Interviewer: An exposed tryptophan sits on a strand of our target, the MDMPI C-terminal domain-containing protein from Thermomonosporaceae. The binder is a nanobody, numbered sequentially along its chain rather than by an antibody scheme.

The target sequence is: MDDGRTPELRLAALAAHLSARRLDVGLDSRGLRVRKAQAKGHVEDTISCRVRPEDGGRLWYFTSGGEPIAPADRVTDAAVFVLGHLAGEGR

The starting nanobody is: QVQLVESGGGLVQVGGSLRLSCVVSGSVSNILIMGWYRQAPGKRREMVADILSDGRTIYAGSVKGRFTISRDNAKKTSYLQMNNVKPEDTGVYYCRLGSSRQYWGQGTQVTVSS

Folding the sequences together gives this model.
């Protein structure tokens, strides 16, 4: 059993990595809210963590649009994605 | 200025085979994931296959054993080999690239005829 790697713990790990990179983060029952201030307002998203059935029960991070980011055991890759996602999403 | 260009779509007979290609043009560093998604009329877009940077592949249950995703890093290309196609495989197939951003192609139509 790998139950020690719950979605909540995985979101907390991602939050710590993003907070260390100066993003405004907030964890609640709906997921991990991430926000980056900009010259005119802010950019934000809510990251979820859930089982991806197609990947053998592994946990993954997803954007609010449901797009898969990375397996949750690759938290550093996920953090890089989220930073780029917030920086470039507003195109 | 990154573009994803799909090719290889078209009409294919039930039980037949088709190979889709997705070429990445432009400068992209740190490609984490390449994938294929599809959307049938009146349905939501669904994942078909993903291939991770470490080579691990992930398939939707409906295509496992019939479709194979692969990537050629030198050509910055992903391939979806579709074998033993079924009518339910009909739809628009979109290439996906995950790096520091998400990129999507414009889609290529696959139509499975009986």
């Amino acid at each position: 059993m790998d139950d020690g790697r719950t979605p909540e713990l995985r979101l907390a790990a991602l939050a710590a990595h993003l907070s260390a990179r100066r993003l405004d983060v907030g964890l609640d029952s709906r997921g991990l809210r991430v926000r980056k201030a900009q010259a005119k307002g802010h950019v934000e998203d809510t990251i979820s963590c859930r089982v991806r059935p197609e990947d053998g029960g592994r946990l993954w991070y997803f954007t609010s649009g449901g797009e898969p980011i990375a397996p949750a055991d690759r938290v550093t890759d996920a953090a890089v994605f989220v930073l780029g996602h917030l920086a470039g999403e507003g195109r | 200025q990154v573009q994803l260009v799909e090719s290889g779509g078209g009409l294919v007979q039930v039980g037949g085979s088709l190979r889709l290609s997705c070429v990445v043009s432009g400068s992209v560093s740190n490609i984490l994931i390449m994938g294929w998604y599809r959307q049938a009329p009146g349905k939501r877009r669904e994942m078909v296959a993903d291939i991770l940077s470490d080579g691990r592949t992930i398939y939707a249950g409906s295509v496992k054993g019939r479709f194979t995703i692969s990537r050629d890093n030198a050509k910055k290309t992903s391939y979806l080999q579709m074998n033993n196609v079924k009518p339910e495989d009909t739809g628009v197939y979109y290439c996906r690239l995950g790096s520091s951003r998400q990129y999507w192609g414009q889609g290529t139509q696959v139509t499975v005829s009986s």

How do they meet?

Designer: All structures and binding effects here are computed estimates, untested by experiment. The binder's I33, L52 and I58 rest against that tryptophan, W60. Nearby, binder D50, D54 and R56 form salt bridges with target R52, R74 and D55, respectively. CDR3 reaches the target's P68 and the helix carrying F81.

Interviewer: Is predicted binding diminished in the binder candidate Y59→D/S99→Y?

Designer: No, it is greatly enhanced, and this becomes the working design. Before and after, position 59 in CDR2 only grazes target E54, and position 99 in CDR3 only grazes target F81. Binder L52 gains contact with target P71, while binder R96 loses its hold on target P68. These shifts don't explain the gain, and neither replacement can yet take the credit.

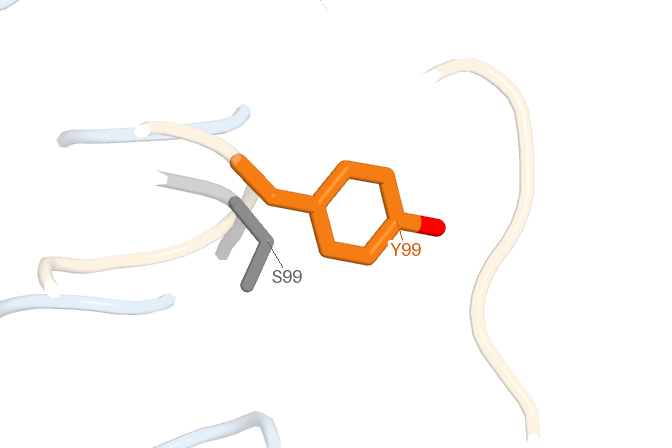
S99→Y, with no target residue close enough to draw; close-ups show the old side chain in gray, the new in orange and target residues in blue. Only one of the repeated predictions is pictured each time, with dashes for its possible hydrogen bonds; only those that persist from model to model count as bonds in the text.

Interviewer: Should I expect R56→V/Y99→S to leave binding intact, or change it?

Designer: Expect a change, much for the worse, with no reliable placement on the target. Valine cannot make the salt bridge from CDR2's R56 to target D55, and serine undoes the new tyrosine. Either could contribute.

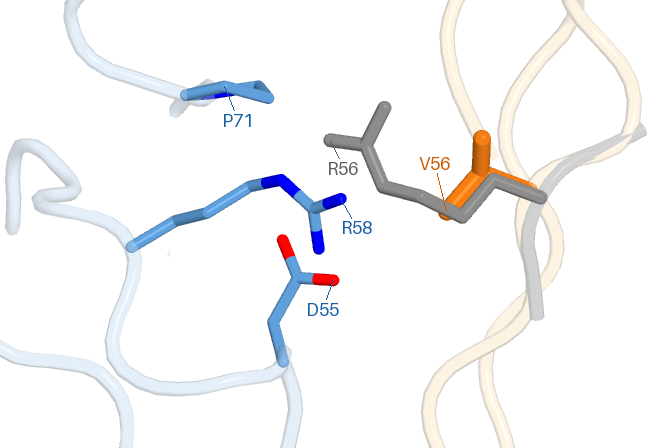
R56→V laid onto the earlier design's pose, with target D55, R58 and P71.

Interviewer: Is Q102→L predicted to improve on the working design?

Designer: No, it is roughly equal, so glutamine stays. In CDR3, Q102 lies against target E67 and F81 and hydrogen-bonds to the backbone of P68. Leucine keeps the packing without the bond, which suggests that bond is dispensable.

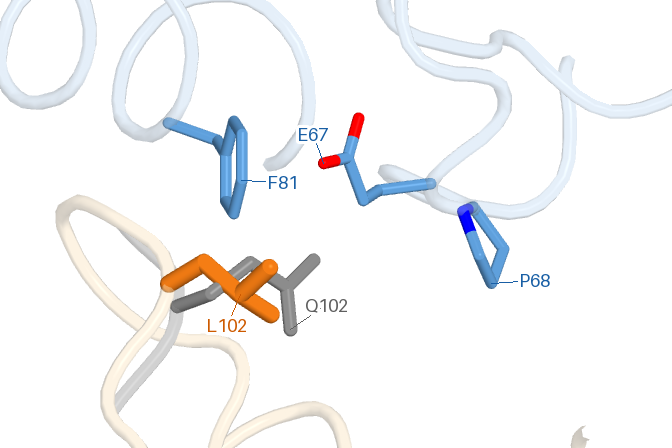
Q102→L with target E67, P68 and F81.

Interviewer: Would D59→Y be worth keeping for binding?

Designer: Yes, predicted binding improves, and the working design takes it. Either residue only brushes target E54, though binder R101 now meets target H85. Removing a negative charge near a glutamate may help. Since this restores the original Y59, S99→Y alone accounts for the progress from the start.

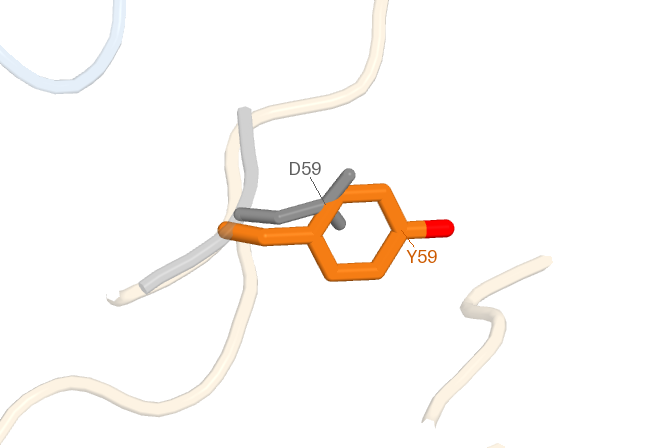
D59→Y, with no target residue near enough to draw.

Interviewer: How does R56→Q stack up against the working design?

Designer: Far behind it in predicted binding. The arginine pairs with target D55 and leans on target R58, despite their like charges. Glutamine hydrogen-bonds to R58 but gives up the salt bridge, so I infer that the attraction to D55 outweighs the repulsion.

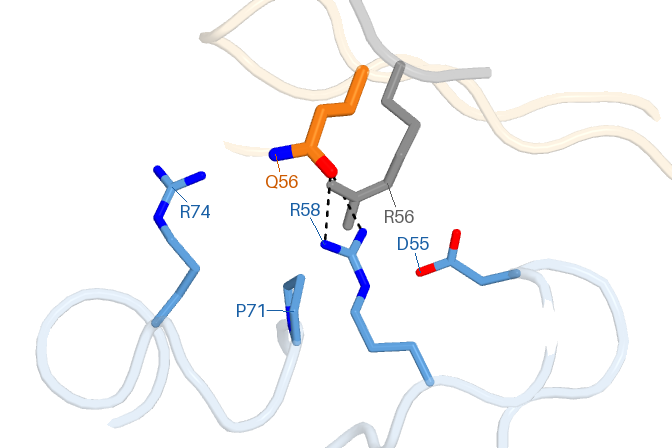
R56→Q with target D55, R58, P71 and R74.

Interviewer: Does modeled binding get worse or better with D50→G?

Designer: Much worse, most likely, and the complex has no dependable arrangement. D50 in CDR2 forms a salt bridge with target R52. Glycine removes both side chain and charge, probably leaving that arginine without its partner.

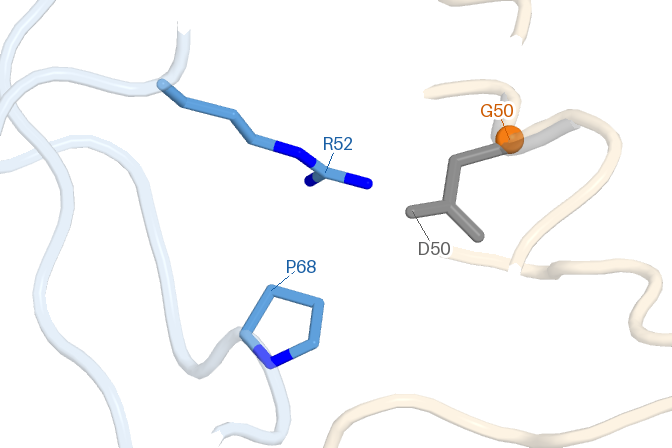
D50→G laid onto the earlier design's pose, with target R52 and P68.

Interviewer: Is predicted binding diminished with Q102→F?

Designer: No, it is about the same, and we keep glutamine. Like leucine, phenylalanine sits against target E67 and F81 without the hydrogen bond to P68. Binder R96 gains a salt bridge to E67, while binder R101 leaves target H85. An aromatic ring seems tolerated here but adds little.

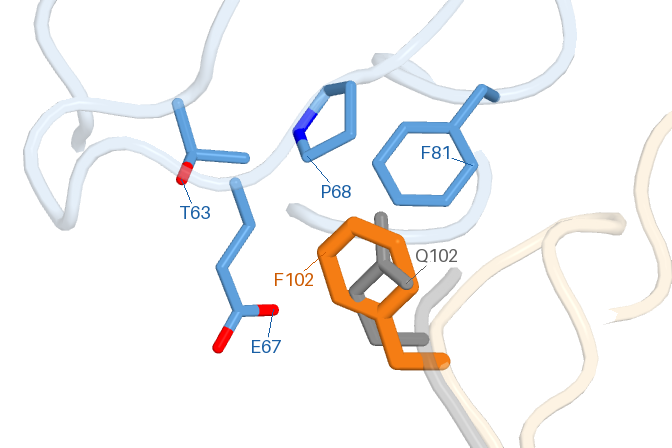
Q102→F with target T63, E67, P68 and F81.

Interviewer: Should I expect R101→E to preserve binding or alter it?

Designer: Expect it to get worse. This CDR3 arginine rests on target H85, whereas glutamate lands near the like charges of target E67 and E89, a plausible source of repulsion. Binder S100 loses its backbone hydrogen bond with H85, and binder Q102 its packing on E67 and F81. A new salt bridge from binder R96 to E67 apparently cannot compensate.

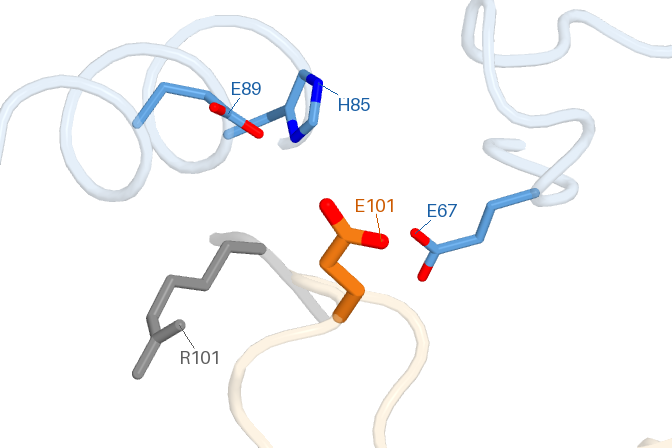
R101→E, the old binder laid onto the new pose, with target E67, H85 and E89.

Interviewer: Is Y99→H predicted to be an improvement?

Designer: No, it is about even, so tyrosine remains. Both rings just skim target F81, and binder R101's contact with target H85 disappears at no evident cost. Another aromatic side chain can apparently stand in for tyrosine.

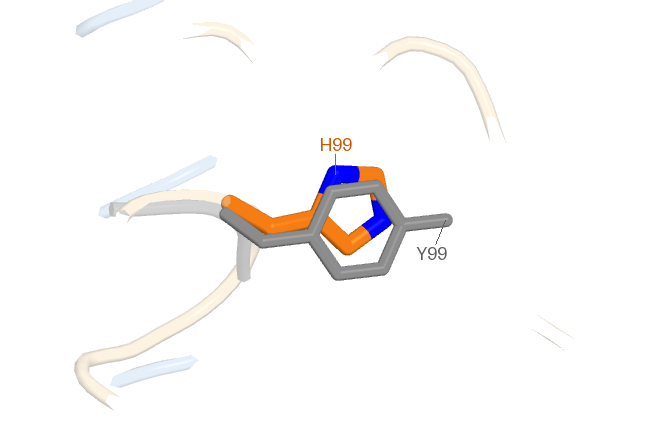
Y99→H, with no target residue within drawing range.

Interviewer: Would D50→N be worth adopting?

Designer: No, predicted binding declines sharply, and the nanobody's position becomes uncertain. Asparagine is close to aspartate in size but is neutral, so it cannot form the salt bridge with target R52. Together with the glycine result, this points to a need for the negative charge itself.

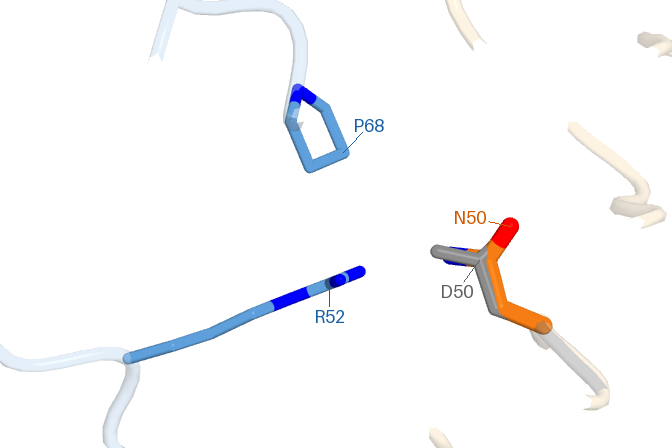
D50→N laid onto the earlier design's pose, with target R52 and P68.

Interviewer: How does G98→M compare with the working design?

Designer: It falls far behind in predicted binding. This CDR3 glycine hardly meets target F81, while methionine presses against both I69 and F81. Added hydrophobic contact would ordinarily look helpful, so the contacts don't explain the loss. The loop may need glycine's small size or backbone freedom.

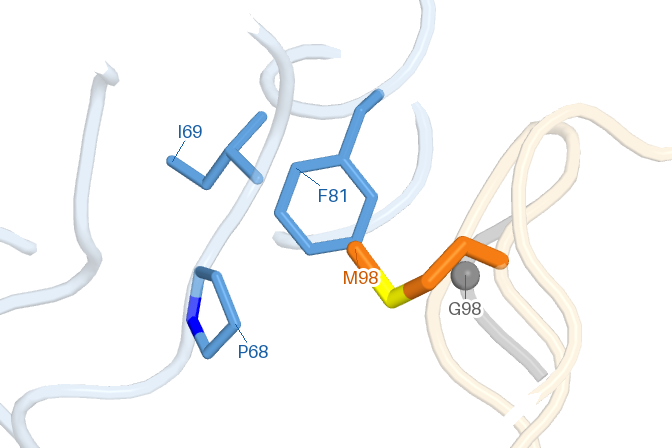
G98→M with target P68, I69 and F81.

Interviewer: Is binding expected to get worse or better with Y99→V?

Designer: Worse, most likely. Valine has the same marginal contact with target F81 as tyrosine, so the interface offers no clear reason. Since histidine is tolerated, a ring may support the loop in a way a short, branched side chain cannot.

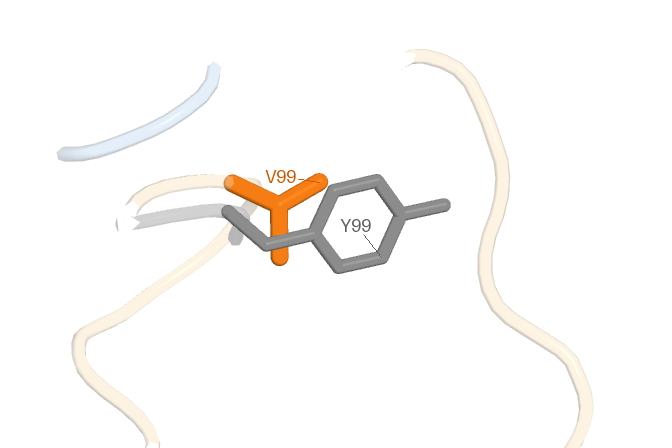
Y99→V, with no target residue close enough to show.

Interviewer: Does Y99→D diminish predicted binding?

Designer: Yes, severely, and no convincing binding pose emerges. Tyrosine's light touch on target F81 hardly accounts for that. Aspartate removes the ring and adds a negative charge, which may be unwelcome in a loop facing the target's E67 and E89.

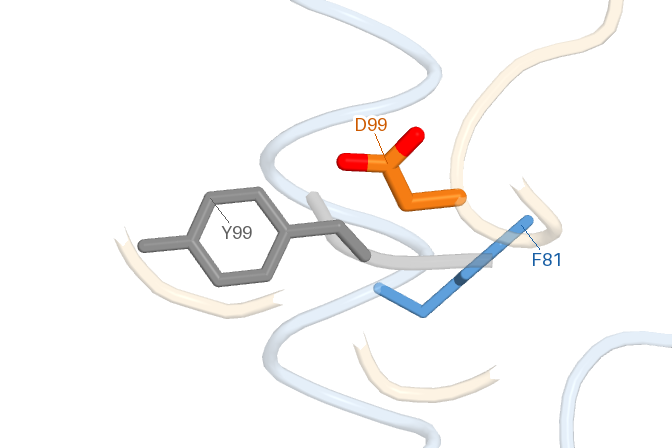
Y99→D with target F81.

Interviewer: Should I expect R101→W/Q102→K to leave binding as it is?

Designer: No, expect a large change for the worse. Tryptophan only grazes target H85, where arginine rested. Lysine finds no lasting contact, giving up glutamine's packing on target E67 and F81 and its bond to P68. Binder S100 also loses its backbone bond with H85. The loop seems to sit less well, but I cannot separate the two replacements.

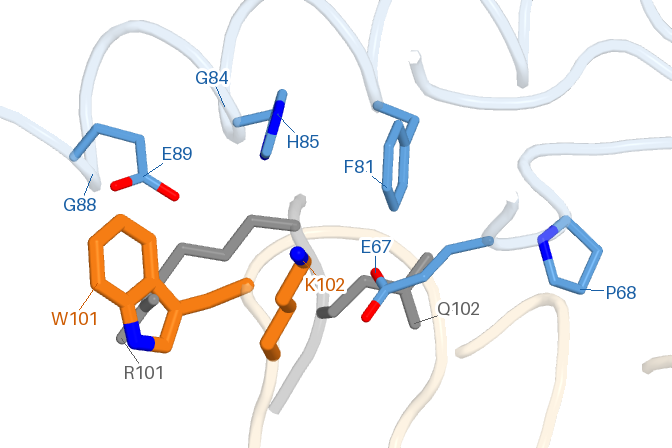
R101→W/Q102→K with target E67, P68, F81, G84, H85, G88 and E89.

Interviewer: Is G98→L/Q102→F predicted to beat the working design?

Designer: No, it is a big step backward. Leucine lies against target F81, which glycine scarcely reached, and phenylalanine keeps position 102 on target E67 and F81 without the P68 bond. Binder R96 gains a salt bridge to E67, but binder S100 and R101 both lose target H85. Because Q102→F alone is neutral, leucine is the likely cause, echoing methionine at 98.

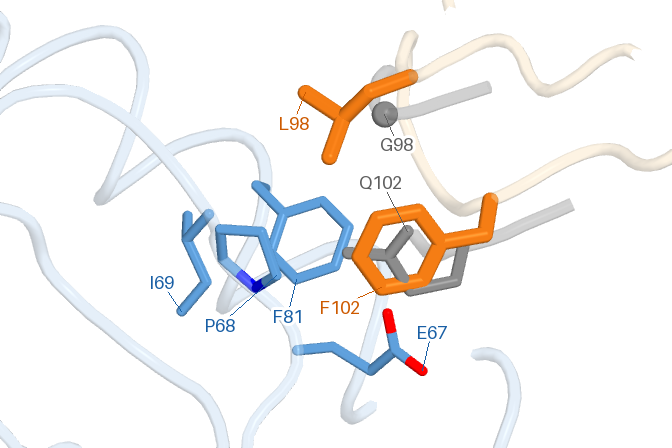
G98→L/Q102→F with target E67, P68, I69 and F81.

Interviewer: If R101→G were adopted, would it be worth keeping?

Designer: Yes, predicted binding improves, and it joins the working design. Arginine's contact with target H85 gives way to a hydrogen bond between the backbones of glycine and target F81. Binder S100 trades its backbone bond with H85 for a hydrogen bond to target E89. Binder R96 again packs against target P68 and bonds to its backbone. Dropping the side chain plausibly lets the loop settle closer to the helix.

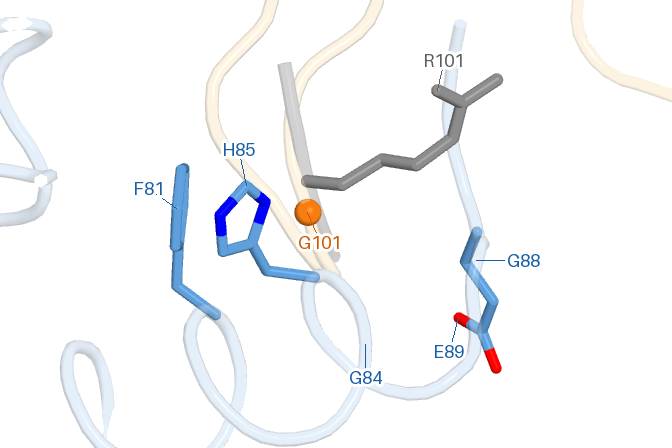
R101→G with target F81, G84, H85, G88 and E89.

Interviewer: Where does I58→N/G101→W stand against the working design?

Designer: Far behind it in the predictions, with no trustworthy docking arrangement. I58 in CDR2 nestles among target R52, E54, D55 and W60, and polar asparagine may fill that space poorly. Tryptophan adds bulk where glycine's backbone meets target F81. Either or both could be responsible.

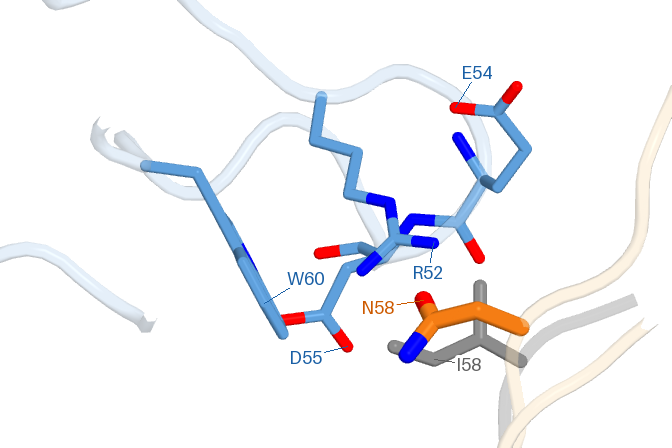
I58→N with target R52, E54, D55 and W60.

Interviewer: Does predicted binding get worse or better with S53→G/R96→Q?

Designer: Much worse, most likely. S53 in CDR2 only brushes target R74, while R96 in CDR3 lies along target P68 and hydrogen-bonds to its backbone. Neither replacement keeps a stable contact. Arginine has more to lose, but neither is tried alone.

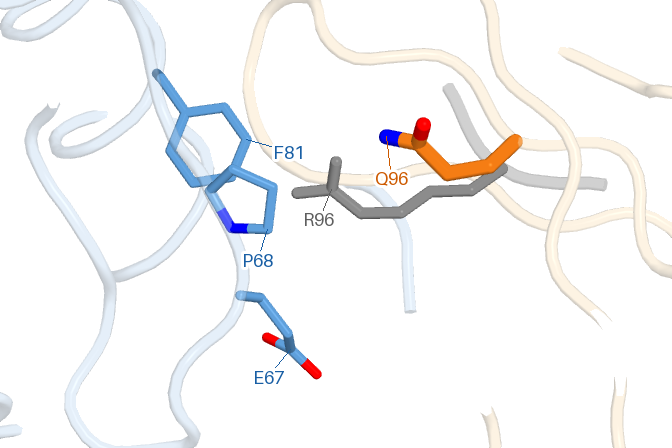
R96→Q with target E67, P68 and F81.

Interviewer: Is predicted binding diminished with G101→L/Y103→A?

Designer: Yes, greatly. Leucine touches target E67 instead of making glycine's backbone bond to F81, and alanine loses the contact between CDR3's Y103 and target G90. Binder R96 swaps its bond to target P68 for a salt bridge with E67, and binder Y99 settles on F81. Meanwhile, binder M47 leaves target E54 and binder Q102 leaves E67. The interface appears to shift, and the blame cannot be assigned to one replacement.

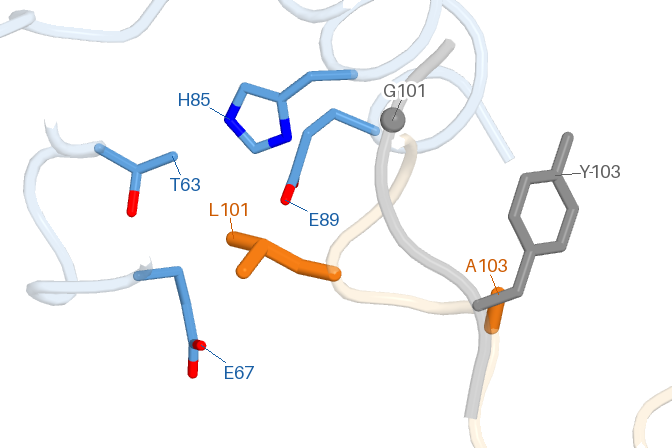
G101→L/Y103→A, the old binder laid onto the new pose, with target T63, E67, H85 and E89.

Interviewer: Which design comes out best overall?

Designer: The one carrying S99→Y/R101→G. It is predicted to bind far better than the start, and its interface is modeled with confidence.

Its sequence is: QVQLVESGGGLVQVGGSLRLSCVVSGSVSNILIMGWYRQAPGKRREMVADILSDGRTIYAGSVKGRFTISRDNAKKTSYLQMNNVKPEDTGVYYCRLGYSGQYWGQGTQVTVSS

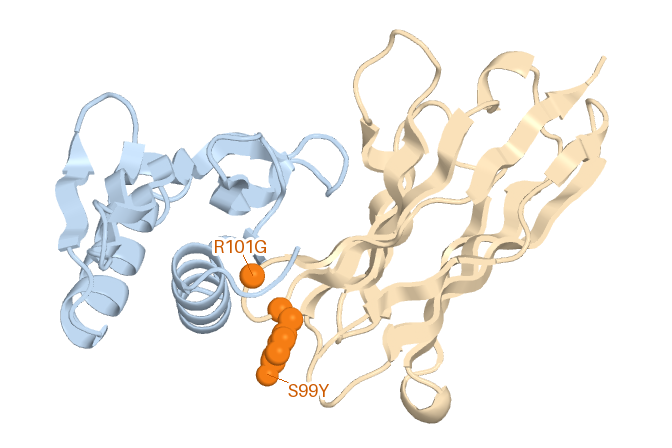
The whole final complex, with the target pale blue, the binder pale orange and side chains that differ from the start as orange spheres.

Interviewer: What does this target want from a binder?

Designer: The predictions favor complementary charges in CDR2: aspartate at 50 for target R52 and arginine at 56 for target D55. Beside them, the binder's hydrophobic I33, L52 and I58 cover target W60, although their individual contributions are not isolated. Position 59 prefers tyrosine to aspartate.

In CDR3, they favor glycine at 98 and 101, with a ring between them at 99, either tyrosine or histidine. Position 102 accepts glutamine, leucine or phenylalanine against target E67 and F81. The best model also has binder R96 on target P68, S100 bonded to target E89, Y103 on target G90, and the backbones of binder Q102 and W104 bonded to target R91.

The predictions argue against neutralizing 50 or 56, putting an acidic residue at 99 or 101, or adding bulk at 98, even when it creates new contact with the target.